# Side-chain swaps in an antibody against an alpha/beta fold hydrolase

The target is an alpha/beta fold hydrolase from Bacteroidota, possibly a single domain of it.

Target sequence: MEYKEFNHIKCFVNGIRLHVRMAGDGQPVLLMHGWLGTSYSWRHVAPKLVAAGYRVICPDMRGNGDSDKPLHGYDGLSLVEDMRQMLPQLGVTGKVHAAGWIMGQYGWS

Starting antibody Fv, with heavy (HC) and light (LC) chains each numbered sequentially: VH: QVQLQESGPGLVKPSETLSLTCAVSGYSIIDFKLWGWIRQPPGKGLEWIGSILYFGLAFYNPSLKSRVTISVDTSKNQFSLKLSSVTAADTAVYYCAGLRDEGSLFDNWGQGTLVTVSS VL: QSVLTQPPSVSAAPGQKVTISCSGSSSNIGDNEVSWYQQLPGTAPKKLIYDNSNRPSGIPDRFSGSKSGTSATLGITGLQTGDEADYYCGTLEAKLVAVFGGGTKLEIK

All structures and binding effects here are computational predictions, not experimental measurements.

## Round 1: LC p.Asn32Leu

What happens when leucine replaces this CDR-L1 asparagine?

Prediction: Computed binding goes down, so the starting design remains the template. Both side chains only graze target Lys48, and HC Phe59 gains contact with target Ala52. Leucine may be a poorer neighbour for a charged lysine than a polar amide is.

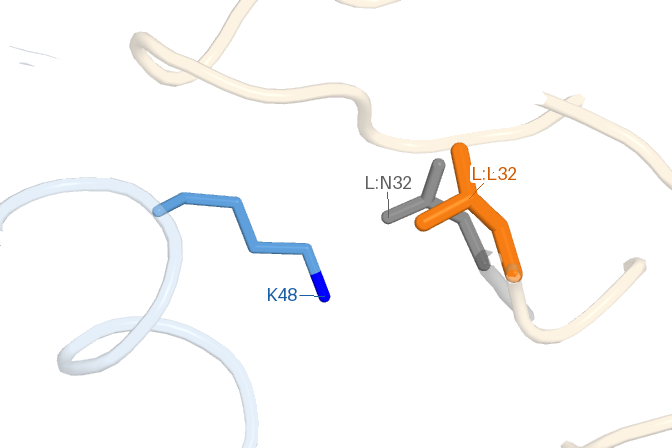
LC p.Asn32Leu beside target Lys48, with the old side chain gray, the new one orange and target residues blue. Throughout, dashed lines are the polar contacts of just the one model drawn; the text counts only contacts that most of the models share.

## Round 2: LC p.Glu93Met

How does methionine fare in place of this CDR-L3 glutamate?

Prediction: The variant comes out ahead and becomes the template. Either residue merely brushes target Lys48, so the contacts do not explain the gain.

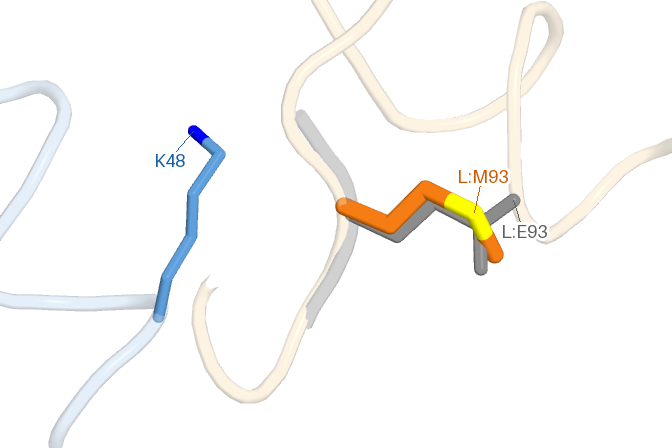
LC p.Glu93Met near target Lys48.

## Round 3: HC p.Lys33Val

What follows from trading lysine for valine in CDR-H1?

Prediction: Computed binding goes up, and the swap is carried forward. Valine packs against the same target helix residues as lysine: Ser41, Trp42 and Val45. It probably suits this largely nonpolar patch by covering it without burying a charge.

Nearby, HC Ile30 gains contact with target Gly34 and Trp35. HC Leu53 and Leu57 lose packing, and LC Glu33 loses its hydrogen bond to target His44.

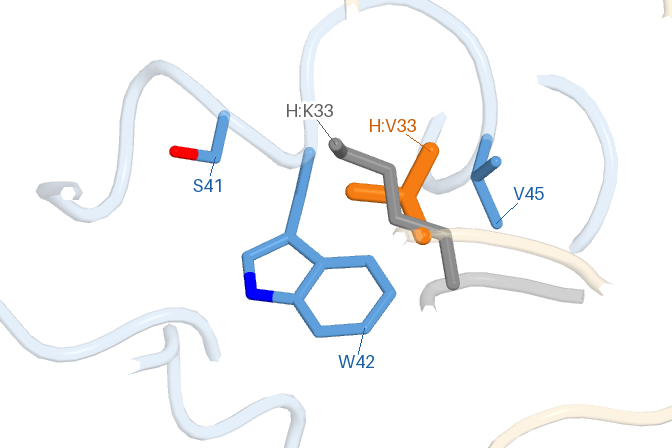
HC p.Lys33Val against target Ser41, Trp42 and Val45.

## Round 4: HC p.Leu57Pro and LC p.Ala94Tyr

How do proline in CDR-H2 and tyrosine in CDR-L3 perform together?

Prediction: The pair falls far behind, and the template stays. HC Leu57 rests on target His97, whereas proline scarcely reaches target Tyr54. LC Tyr94 keeps alanine's contact with target Ala51, adds Pro47 and hydrogen-bonds to the Met1 backbone.

The antibody also shifts, and HC Ile30 leaves target Gly34 and Trp35. New contacts evidently need not mean a better fit, though neither swap can be blamed alone.

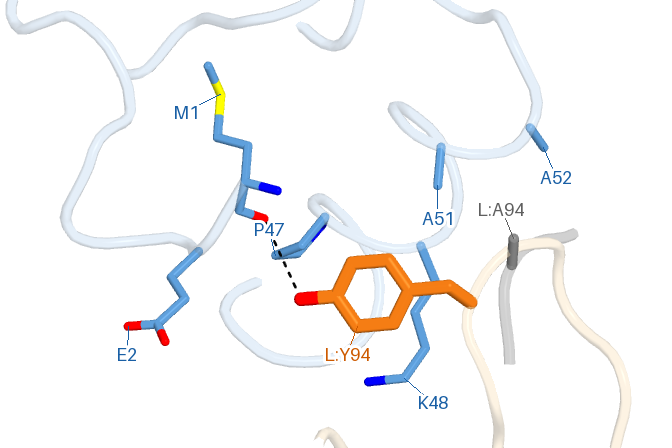
LC p.Ala94Tyr with target Met1, Pro47 and Ala51.

## Round 5: HC p.Tyr54Phe

What is the effect of removing this CDR-H2 hydroxyl?

Prediction: Computed binding drops, leaving the template unchanged. Tyrosine packs on target Trp42 and hydrogen-bonds to the backbone of target Met32. Phenylalanine keeps Trp42 and adds target Trp101 but loses the bond, suggesting that the polar anchor is worth more than the extra packing.

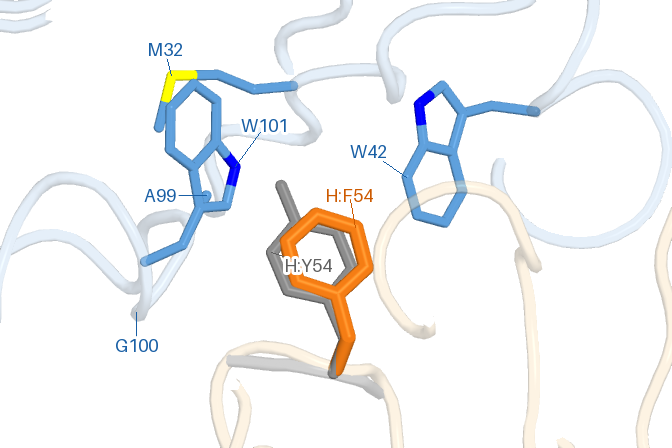
HC p.Tyr54Phe among target Met32, Trp42 and Trp101.

## Round 6: HC p.Phe59Tyr and LC p.Leu96Thr

What if CDR-H2 and CDR-L3 each gain a hydroxyl?

Prediction: This variant comes out far behind and is set aside. In the template, HC Phe59 packs on target Leu49 and Tyr54, while LC Leu96 covers target Val45, Lys48 and Leu49. The variant cannot be placed reliably on the target, so its contacts are unknown. Added polarity may disturb this hydrophobic patch, but the two effects cannot be separated.

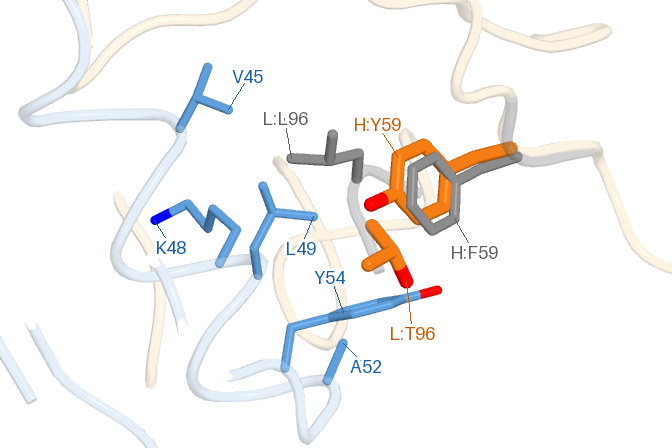
HC p.Phe59Tyr and LC p.Leu96Thr, laid onto the template's pose, near target Val45, Lys48, Leu49 and Tyr54.

## Round 7: LC p.Glu33Pro

How does proline compare with glutamate here in CDR-L1?

Prediction: Computed binding holds about level, and the template is kept. Glutamate's salt bridge to target Lys48 disappears, and proline makes no lasting contact. The bridge may contribute little, or gains elsewhere may offset it: HC Leu53 and Leu57 regain packing, and HC Thr74 hydrogen-bonds to target Trp101.

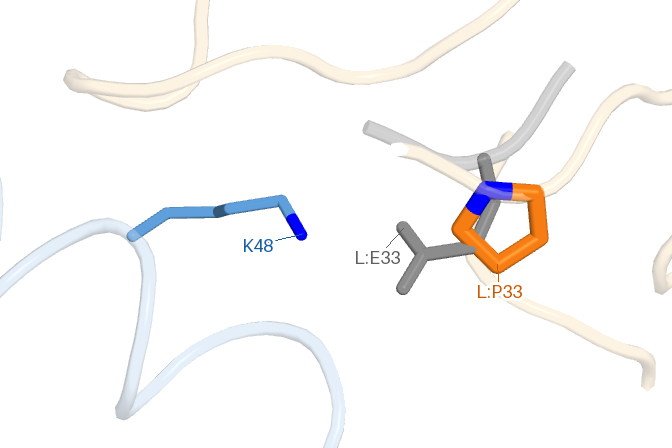
LC p.Glu33Pro beside target Lys48.

## Round 8: HC p.Ile30His and HC p.Ser104Ala

What comes of pairing histidine in CDR-H1 with alanine in CDR-H3?

Prediction: Computed binding rises, and both swaps enter the template. Where isoleucine lies against target Gly34 and Trp35, histidine packs on target Met32 and hydrogen-bonds to its backbone. Alanine, like serine, sits against target His44.

HC Leu53 regains target Leu49, while HC Asp31 and LC Asn32 each lose a hydrogen bond. Histidine's bond to the loop is a plausible source of the gain, but neither swap is tested alone.

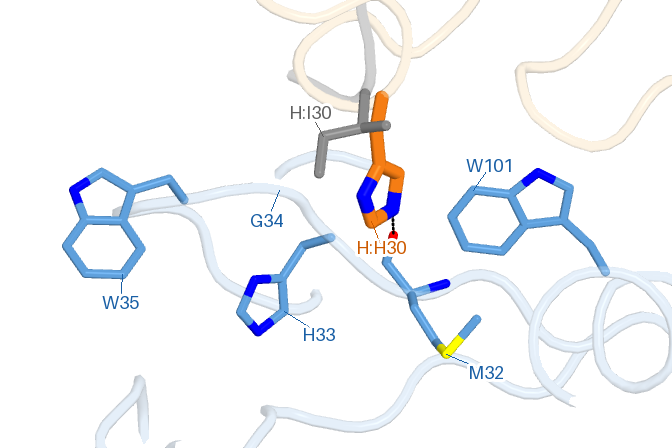
HC p.Ile30His along target Met32, Gly34 and Trp35.

## Round 9: HC p.Phe59Pro

What does proline do at this CDR-H2 position?

Prediction: Computed binding falls sharply, so phenylalanine stays. Its ring packs on target Leu49 and Tyr54, whereas proline holds no steady contact. Losing that hydrophobic cover is a likely cause, and proline may also strain the antibody backbone.

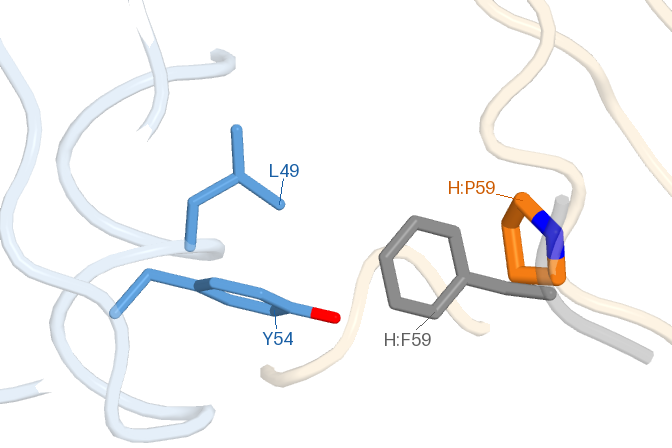
HC p.Phe59Pro opposite target Leu49 and Tyr54.

## Round 10: HC p.Asp101Glu

Does lengthening this CDR-H3 acid matter?

Prediction: The two designs finish about even, and aspartate is retained. Both residues hydrogen-bond through their backbone to target Arg43, but only aspartate forms a salt bridge with it. That bridge appears dispensable, although a new bond from LC Asn32 to target Lys48 may compensate.

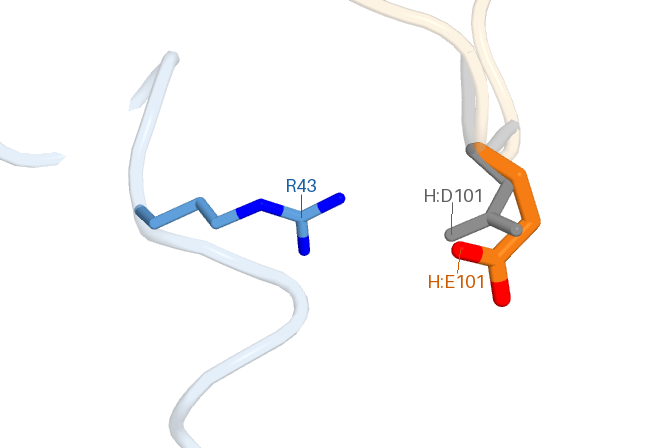
HC p.Asp101Glu beside target Arg43.

## Round 11: HC p.Ala58Thr

What changes with threonine in place of this CDR-H2 alanine?

Prediction: Computed binding is essentially unchanged, as is the template. Neither residue steadily touches the target, which probably explains the tolerance, even though neighbouring HC Phe59 loses contact with target Tyr54.

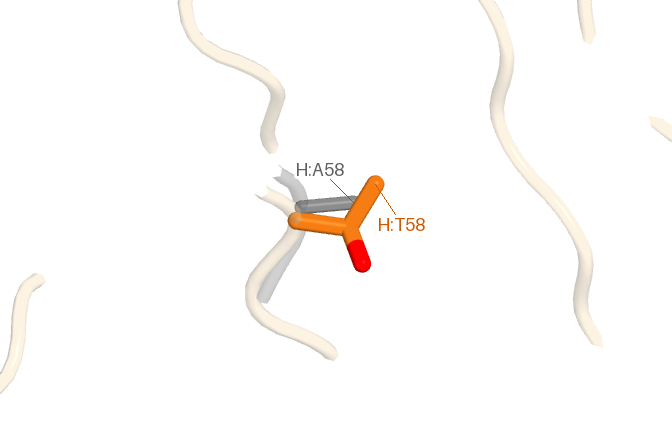
HC p.Ala58Thr, with no target residue close enough to draw.

## Round 12: HC p.Tyr54Thr

How does threonine's hydroxyl compare with tyrosine's?

Prediction: The swap lands far behind and is dropped. Threonine hydrogen-bonds to the backbone of target Gly100, giving up tyrosine's bond to target Met32 and its packing on Trp42 and Trp101. HC His30 also loses its bond to Met32, and HC Phe55 slips off target Leu31 and Trp101. Together with round 5, this suggests the site needs both the ring and the hydroxyl at its tip.

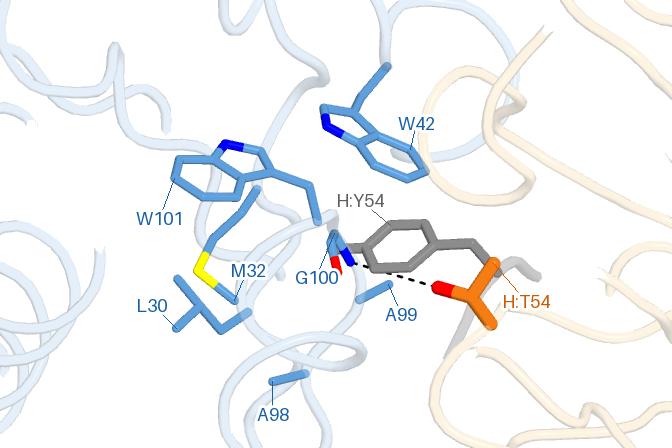
HC p.Tyr54Thr among target Met32, Trp42, Gly100 and Trp101.

## Round 13: HC p.Leu57Val

What happens when this CDR-H2 side chain is shortened?

Prediction: Computed binding goes down, and leucine remains. In the current template it packs on target Tyr54, while valine touches target His97 instead. Leucine's reach may fit better, but it also favors His97 in an earlier template, so the change of partner is an incomplete explanation.

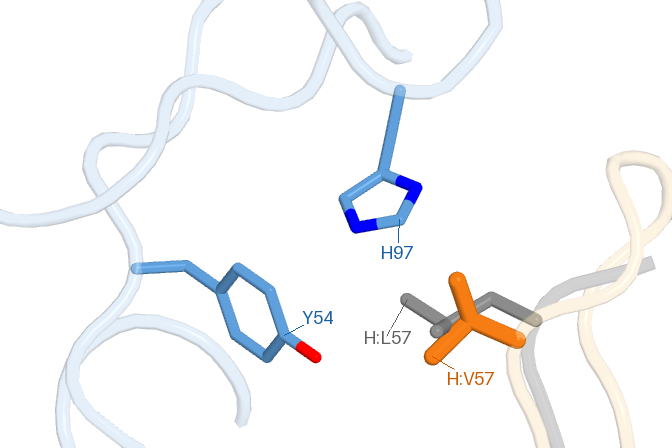
HC p.Leu57Val near target Tyr54 and His97.

## Round 14: HC p.Phe59Trp

How does a larger ring fare at this CDR-H2 position?

Prediction: Tryptophan roughly ties with phenylalanine, so the template stands. It keeps target Leu49 but loses target Tyr54, and HC Leu53 comes off Leu49. Compared with proline in round 9, this suggests that covering Leu49 matters, while extra bulk adds nothing.

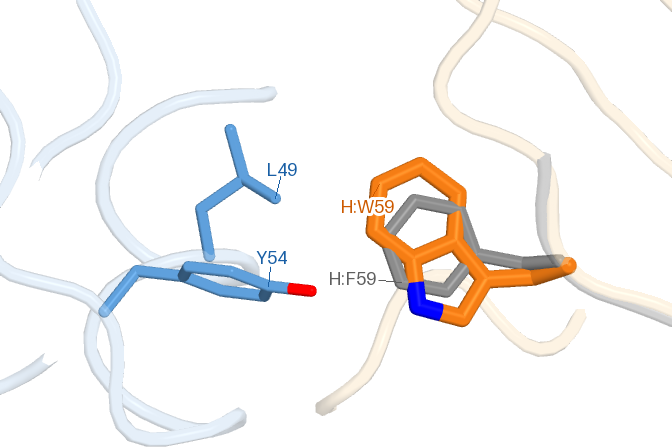
HC p.Phe59Trp with target Leu49 and Tyr54.

## Round 15: HC p.Val33Tyr

What does tyrosine do in place of this CDR-H1 valine?

Prediction: Computed binding goes down steeply, and the swap is discarded. Tyrosine still packs on target Ser41 and Trp42 and adds a hydrogen bond to Ser41, but loses target Val45. HC Asp101 also loses its backbone bond to target Arg43. The ring is probably too bulky for a spot that valine fills neatly.

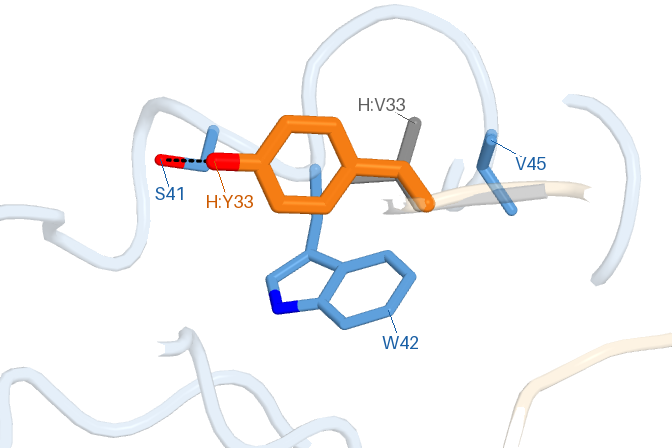
HC p.Val33Tyr against target Ser41, Trp42 and Val45.

## The final template

The best design is the round 8 template, carrying LC p.Glu93Met, HC p.Lys33Val, HC p.Ile30His and HC p.Ser104Ala. It comes out far ahead of the start in the prediction, with a confidently modelled interface.

Final sequence: VH: QVQLQESGPGLVKPSETLSLTCAVSGYSIHDFVLWGWIRQPPGKGLEWIGSILYFGLAFYNPSLKSRVTISVDTSKNQFSLKLSSVTAADTAVYYCAGLRDEGALFDNWGQGTLVTVSS VL: QSVLTQPPSVSAAPGQKVTISCSGSSSNIGDNEVSWYQQLPGTAPKKLIYDNSNRPSGIPDRFSGSKSGTSATLGITGLQTGDEADYYCGTLMAKLVAVFGGGTKLEIK

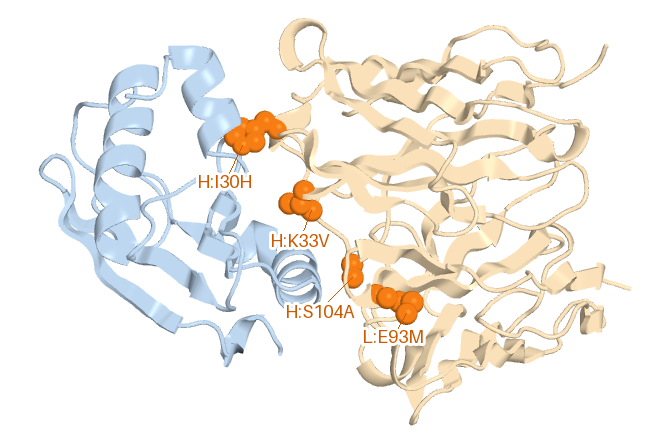
The final complex, with the target pale blue, the antibody pale orange and side chains that differ from the start as orange spheres.

## What this target wants from a binder

The predictions favor hydrophobic cover of the target's helical surface. That means compact valine at HC 33 against Trp42 and Val45, a large aromatic at HC 59 over Leu49, and leucine at HC 57 near target Tyr54. LC Leu96 shares this surface, and HC Phe55 covers target Val29 and Leu31, though neither is varied alone.

At the target's Met32 loop, they favor rings that can hydrogen-bond to the backbone: tyrosine at HC 54 and, less certainly, histidine at HC 30. Near target Lys48, asparagine is preferred at LC 32 and methionine at LC 93, while the salt bridges to target Lys48 and Arg43 each appear expendable.

The predictions argue against charge or bulk at HC 33, removing either ring or hydroxyl at HC 54, shortening HC 57 and placing proline at HC 59. Adding hydroxyls at both HC 59 and LC 96 is also disfavored.